Researcher: The target is a transcriptional regulator from the Terrabacteria group, possibly a single domain of it: MRTNFDDGLPIFQQIAEMFEDDILTGVYNEEEEVISTTQFAITFQINPATAVKGIALLVNEGVLYKKIGLGMYVVAKGAKLIVMKKRRERLMTIFTS

The starting nanobody, numbered sequentially, is: EVQLVESGGGLVQPGRSLTLSCAASGSISDRDVFGWYRQAPGKQRELVAAILSRILFYADSVKGRFTISRDNAKNSIYLQMNSLRPEDTALYYCARYDKKPSDGNYWGQGTQVTVSS

Co-folded model of the target and the binder:
């Protein structure tokens, strides 16, 4: 692997976590476009299906959506709250197991 | 228009180090995609390293020797090149990628790196 992806986690999940972190830290704001899956895959030389799967995870959770007519994924309204709730729930699971 | 200016090239002996800098004319952030390319005479331009947020890419020929980094406060992208070899001799370009491949890339004019005894 020519990238710095962690071997212990699926690549598509690490892509999703990058966007989540950037939303939490304010790198992306609501309604801002994210890099296309095609450009991501070309630049980092990964399987395009892996980039699509990472984006799809965030779409299914309501964090990103595909803007009609634009053909690009954007950060959904309320995305930061969704990510915060997801991260809090994961942390609570760790402490109660 | 985004302008990119590379610096830090030079003539060095094998095994030495150089740091290349790329100064961007406008604000940069972790959402921007930057890369370093190189082109040796008579060869095709090749991607050496790229950065988006915390995701890094390196060509196999430079992995473990080169490090890309970004300083958003200084509007700069760096390439630390360690353990340089004659094969690293090339004109090095900084590039900024658009979010879609159809929008094209922005390129600097390049900085020459020559590794020779």
């Amino acid at each position: 692997m020519r990238t710095n992806f962690d071997d212990g986690l699926p690549i598509f999940q690490q892509i999703a976590e990058m966007f989540e972190d950037d939303i939490l830290t304010g790198v992306y704001n609501e309604e801002e476009e994210v890099i296309s899956t095609t450009q991501f895959a070309i630049t980092f030389q990964i399987n395009p299906a892996t980039a699509v799967k990472g984006i799809a995870l965030l779409v299914n959770e309501g964090v990103l959506y595909k803007k009609i007519g634009l053909g690009m994924y954007v950060v959904a309204k309320g995305a930061k709250l969704i990510v915060m709730k997801k991260r809090r729930e994961r942390l609570m699971t760790i402490f109660t197991s | 228009e985004v302008q990119l200016v590379e610096s830090g090239g030079g003539l060095v002996q094998p095994g030495r180090s150089l740091t290349l800098s790329c100064a961007a004319s406008g604000s940069i952030s972790d959402r921007d995609v930057f890369g370093w390319y190189r082109q040796a005479p008579g060869k095709q331009r090749e991607l050496v390293a790229a950065i988006l947020s915390r995701i890094l890419f390196y060509a196999d020929s430079v992995k473990g020797r080169f490090t890309i980094s970004r300083d958003n406060a200084k509007n700069s992208i760096y390439l630390q090149m360690n353990s340089l070899r004659p094969e690293d001799t090339a004109l090095y370009y900084c590039a900024r990628y658009d979010k879609k491949p159809s929008d094209g890339n922005y390129w600097g004019q390049g900085t020459q790196v020559t590794v020779s005894s």

Modeller: Every structure and outcome here is computed from a predicted interface rather than measured.

Researcher: How does the nanobody with I51D and K99R compare with the start in affinity?

Modeller: It is predicted to fall far short, so the start remains the incumbent, our best design so far. The binder's Ile51 only grazes target Phe44, while its Lys99 rests on target Ile35 and hydrogen-bonds to Glu33 and Ser36. The variant has no reliable pose, and neither swap can be singled out.

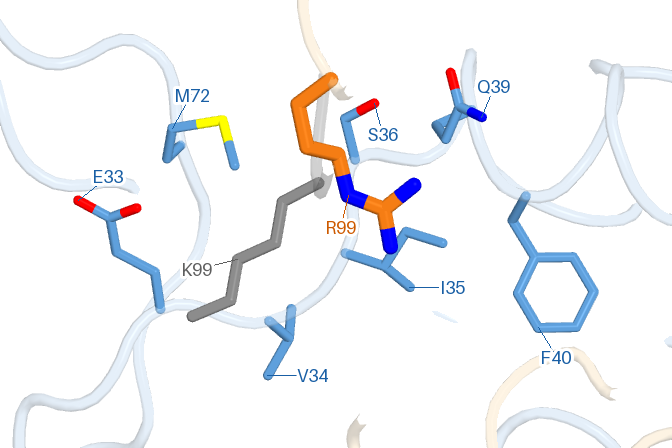
K99R laid onto the earlier pose near target Glu33, Ile35 and Ser36, with the old side chain gray, the new one orange and target residues blue. In every panel, a dashed line is a polar contact in that particular model; the text goes by what most predictions agree on, which may be fewer bonds.

Researcher: Do S53I and K100F make it a weaker binder?

Modeller: Yes, far weaker in the prediction. Binder Ser53 touches target Met18 and hydrogen-bonds to Asp22, and binder Lys100 lies against target Met72. Isoleucine lacks serine's hydroxyl, which may matter, but the swaps come together and their new contacts are uncertain.

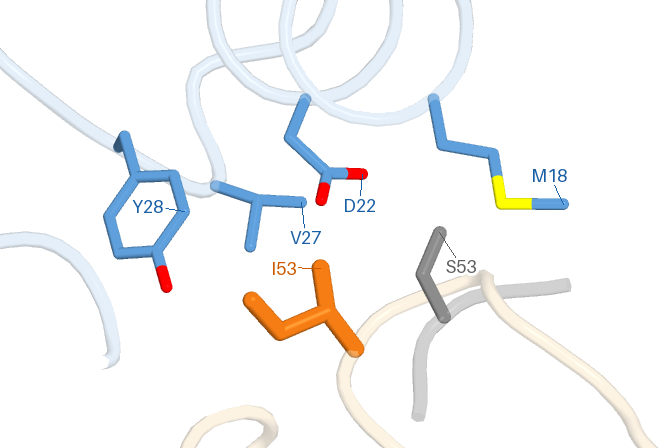
S53I beside target Met18, Asp22, Val27 and Tyr28.

Researcher: Do R31L and F57H weaken or strengthen the association?

Modeller: They are predicted to weaken it greatly. Binder Arg31 contacts target Val27 and Tyr28 and forms a salt bridge with Glu32. Binder Phe57 sits against target Arg2, Phe44 and Gln45. Losing the charge or making the ring more polar could each be costly, but the variant cannot be placed with confidence.

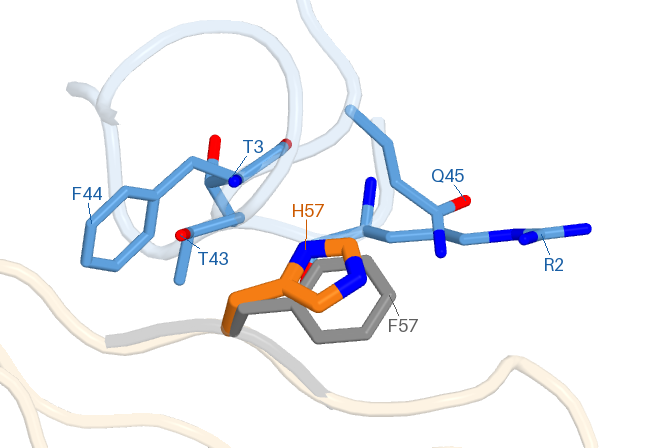
F57H laid onto the earlier pose near target Arg2, Phe44 and Gln45.

Researcher: Sort I55L with Y58Q into one of three bins: stronger binder, weaker binder or no change.

Modeller: Stronger binder, as modelled, and it becomes the incumbent. In CDR2, Leu55 keeps isoleucine's contacts with target Phe5 and Phe44 and trades Met18 for Thr3 and Phe40. Binder Val33 and Ala50 now reach target Phe44 too. Binder Gln58 keeps tyrosine's backbone hydrogen bond to target Arg2. Leucine may fit this aromatic patch better, though the trial doesn't separate the swaps.

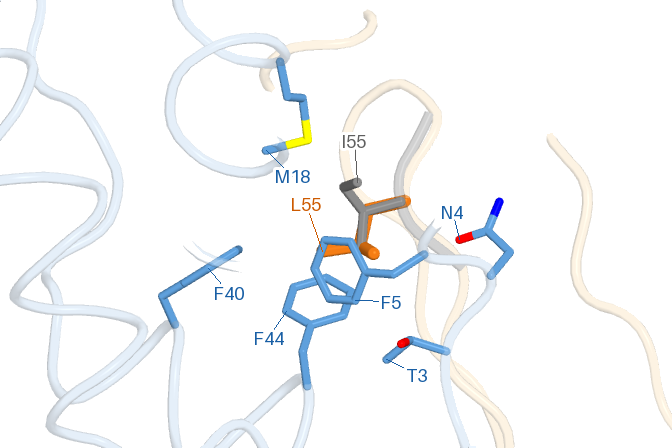
I55L among target Thr3, Phe5, Met18, Phe40 and Phe44.

Researcher: Does the incumbent lose affinity with L55M and F57I?

Modeller: Yes, the predicted loss is large. The binder's Leu55 and Phe57 both press on target Phe44, so reshaping both may disturb that packing, even with hydrophobic replacements. There is no dependable pose to confirm this.

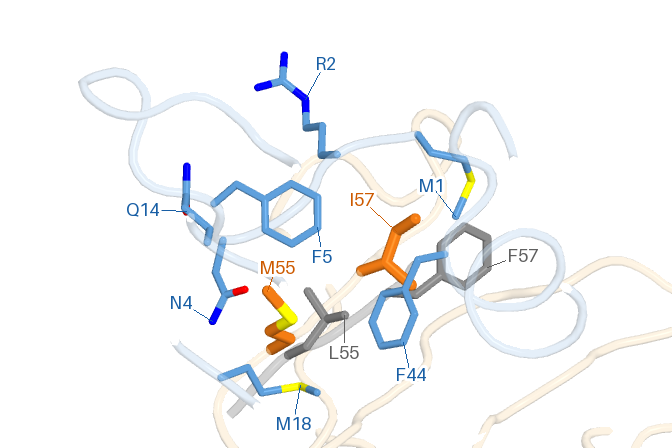
L55M and F57I near target Arg2, Phe5, Met18 and Phe44.

Researcher: Would D98G help or hurt the interaction?

Modeller: It is predicted to help greatly, giving a new incumbent. Asp98 in CDR3 has no steady target contact, whereas Gly98 hydrogen-bonds through its backbone to target Gln39. Binder Lys99 regains backbone bonds to target Ser36 and binder Lys100 regains contact with target Met72, though binder Tyr97 leaves target Gln39. Removing an unpartnered negative charge may let the loop settle against the target.

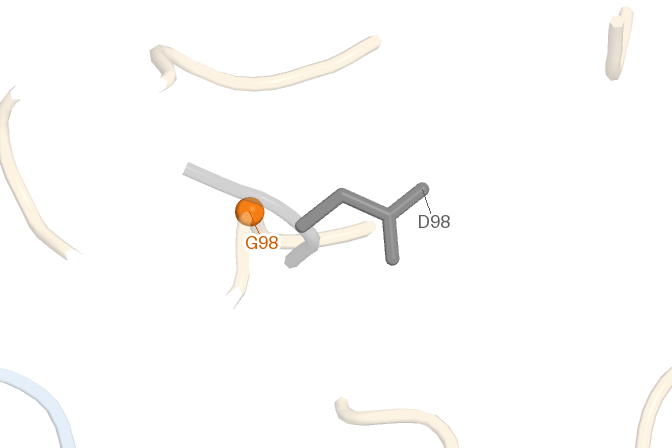
D98G, with no target residue close enough to be drawn.

Researcher: How does R54W compare with the incumbent?

Modeller: Its computed affinity falls far short. Binder Arg54 forms a salt bridge with target Asp21, leans on Met18 and bonds through its backbone to Asn4. The tryptophan variant has no trustworthy pose. The lost charge pair is a plausible cause, as is the bulky ring.

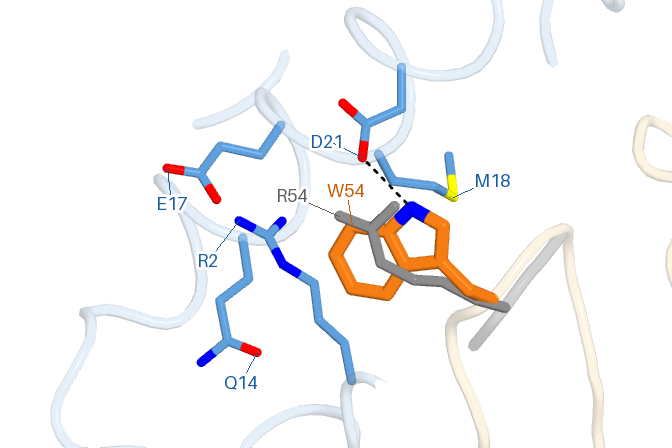
R54W near target Glu17, Met18 and Asp21.

Researcher: Do R31K and Y97I make the binder weaker?

Modeller: No, it is predicted to be stronger, and both swaps join the incumbent. Binder Arg31 touches only target Val27 and Tyr28 at this stage; Lys31 keeps both and adds a salt bridge to Glu32. Binder Tyr97 lies on target Thr43, whereas Ile97 meets Gln39, and the framework's Leu47 takes up the Thr43 contact. This trial alone cannot divide the credit.

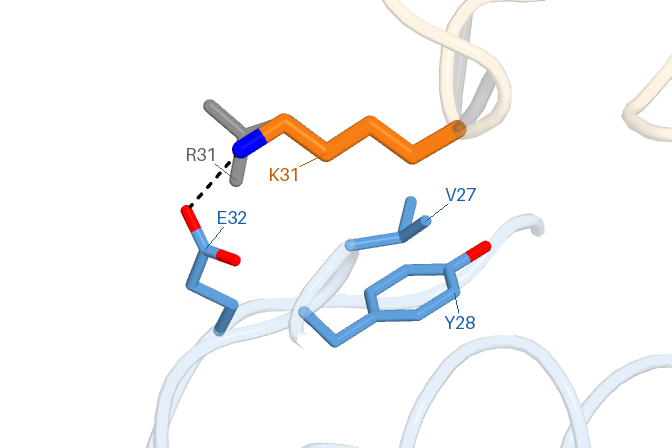
R31K beside target Val27, Tyr28 and Glu32.

Researcher: Do L56Q and K99N weaken or strengthen the association?

Modeller: Neither appreciably, in the prediction, so the incumbent stays. Binder Gln56 holds target Asn4 just as leucine does. Binder Asn99, like lysine, hydrogen-bonds to target Glu33 and keeps the backbone bonds to Ser36, and it also touches Ile35. Both positions work largely through their backbone, which may explain the tolerance.

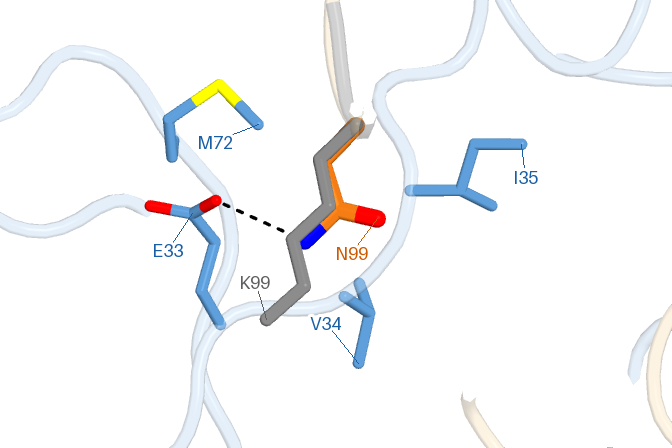
K99N near target Glu33, Val34, Ile35 and Met72.

Researcher: Which bin takes S53R with F57L: stronger, weaker or no change?

Modeller: Weaker, by a wide computed margin. Binder Arg53 replaces serine's hydrogen bond to target Asp22 with a salt bridge, but its neighbour Arg54 loses target Met18. Binder Leu57 keeps target Phe44 and Gln45 but loses Arg2. Crowding by arginine or loss of the ring could be responsible, and an added salt bridge evidently guarantees nothing.

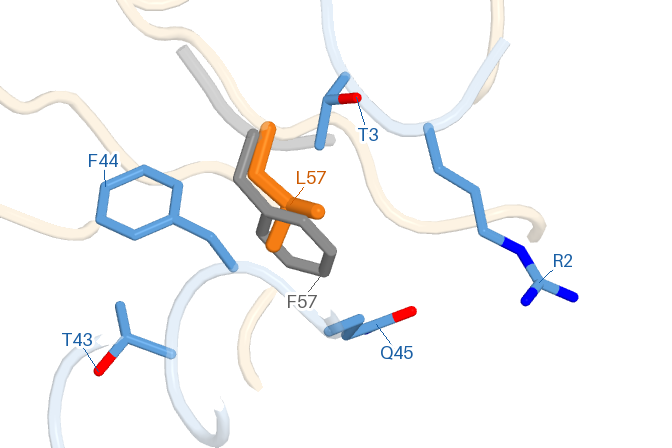
F57L near target Arg2, Phe44 and Gln45.

Researcher: Does the P101L variant lose affinity?

Modeller: No, predicted affinity is about the same, and the swap is not kept. Binder Pro101 contacts target Thr38 and Gln39. Leucine reaches Ile42 as well, without evident benefit.

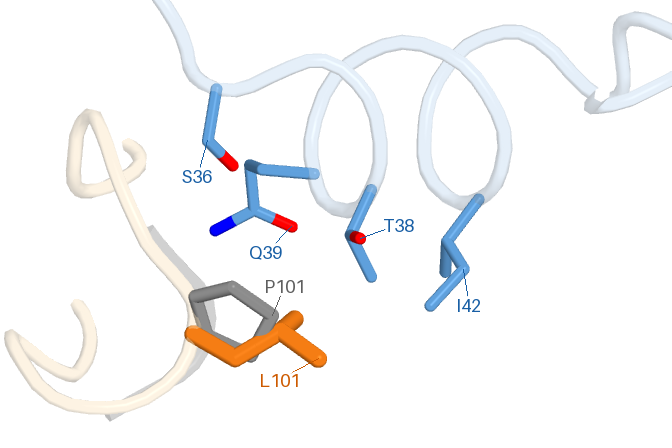
P101L beside target Thr38, Gln39 and Ile42.

Researcher: Would the reversal K31R help or hurt?

Modeller: Neither, really, as modelled, so Lys31 stays. Arginine keeps target Tyr28 and the Glu32 salt bridge while losing Val27. Since either positive residue serves, the earlier paired gain probably owes more to Y97I.

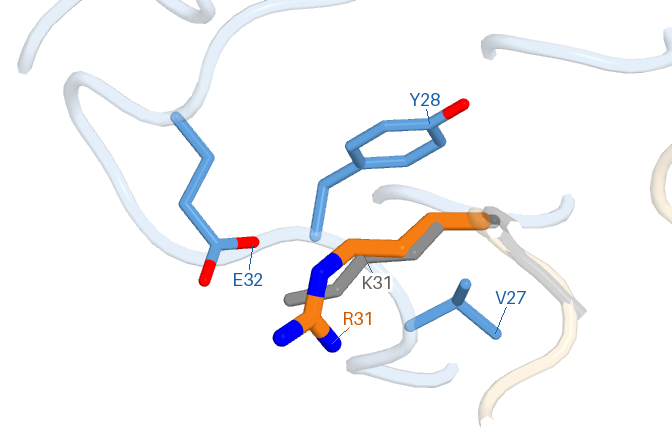
K31R beside target Val27, Tyr28 and Glu32.

Researcher: How does G98K compare with the incumbent in affinity?

Modeller: It is predicted to match it closely, and Gly98 stays. Lysine keeps the backbone bond to target Gln39, and binder Lys99 picks up target Val34 and Ile35. This suggests that D98G helps by removing aspartate, with no special need for glycine's small size or flexibility.

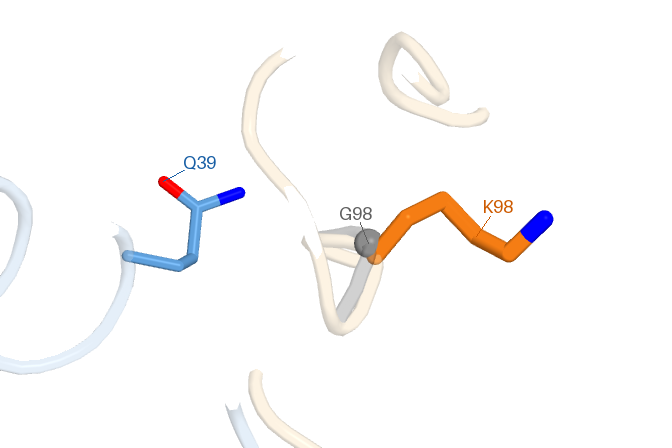
G98K next to target Gln39.

Researcher: Do L56T and K100N make it a weaker binder?

Modeller: No, modelled binding is essentially unchanged, and neither is kept. Binder Thr56 retains the backbone bonds to target Asn4, exchanging leucine's packing for another hydrogen bond. Binder Asn100 still touches target Met72 and adds hydrogen bonds to Ser36 and Gln39. Such bonds may only replace those the groups would otherwise make with water.

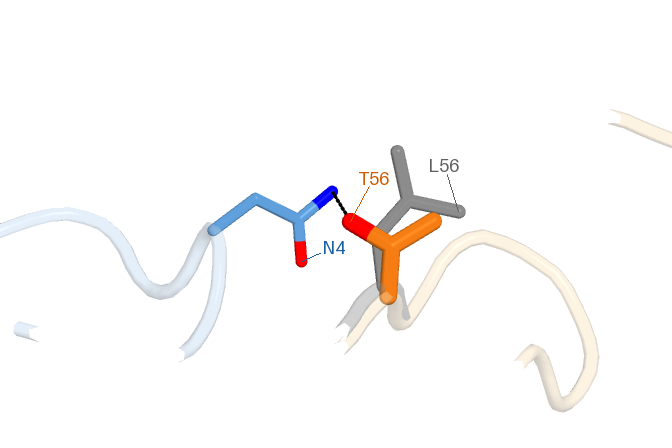
L56T next to target Asn4.

Researcher: Does K100I weaken or strengthen the association?

Modeller: It is expected to do neither, and the incumbent stands. Isoleucine keeps lysine's contact with target Met72 and adds Ser36, so a positive charge here appears dispensable.

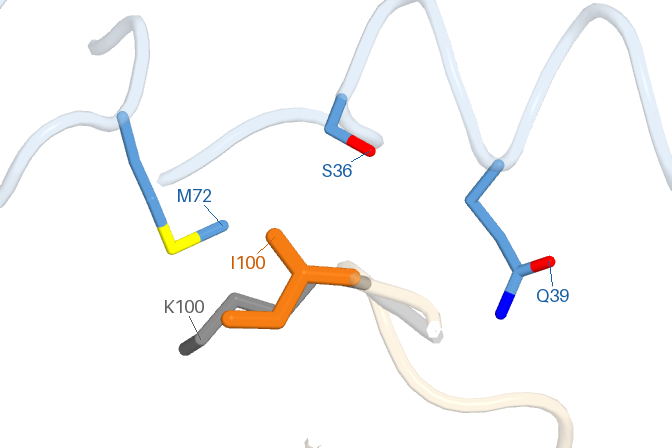
K100I near target Ser36, Gln39 and Met72.

Researcher: Where does K31R with L52P belong: stronger, weaker or no change?

Modeller: Much weaker, by prediction. Binder Lys31 pairs with target Glu32, and binder Leu52 nestles against target Met18, Phe40 and Phe44; the variant has no reliable placement. K31R alone changes little, so L52P is the likely cause. Proline could both remove that packing and distort CDR2.

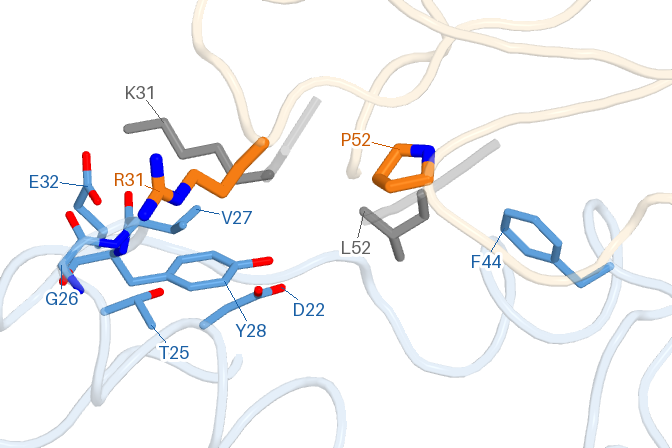
L52P and K31R laid onto the earlier pose near target Val27, Tyr28, Glu32 and Phe44.

Researcher: Which design is best overall?

Modeller: The incumbent carrying R31K, I55L, Y58Q, Y97I and D98G. It is predicted to bind far better than the start, with a confidently modelled interface: EVQLVESGGGLVQPGRSLTLSCAASGSISDKDVFGWYRQAPGKQRELVAAILSRLLFQADSVKGRFTISRDNAKNSIYLQMNSLRPEDTALYYCARIGKKPSDGNYWGQGTQVTVSS

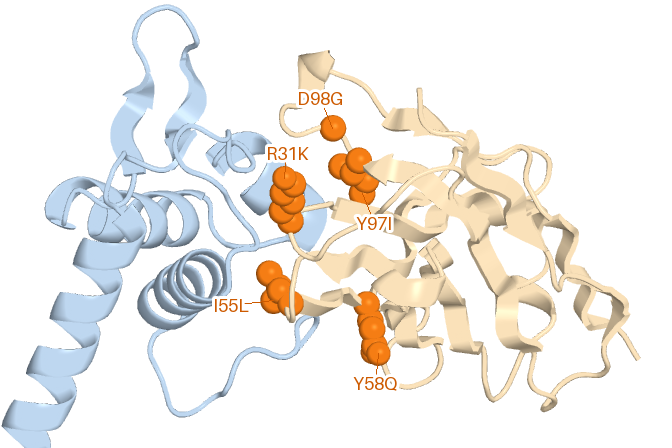
The final complex, with the target pale blue, the binder pale orange and side chains that differ from the start as orange spheres.

Researcher: What does this target want from a binder?

Modeller: The predictions favor a hydrophobic CDR2 core, with Leu52, Leu55 and Phe57 gathered around target Phe44 and the leucines also covering Phe5, Met18 and Phe40. Around it, they favor partners for the target's acidic residues: binder Arg54 for Asp21, binder Ser53 for Asp22, and lysine or arginine at binder position 31 for Glu32.

Binder positions 56, 58, 98 and 99 supply backbone hydrogen bonds to target Asn4, Arg2, Gln39 and Ser36 respectively, and each accepts more than one side chain, as do 100 and 101. Isoleucine appears preferable to tyrosine at 97.

The predictions argue against aspartate at 98, tryptophan at 54 and probably proline at 52. They also favor leaving the binder's Ser53 and Phe57 alone, though that evidence comes only from paired swaps.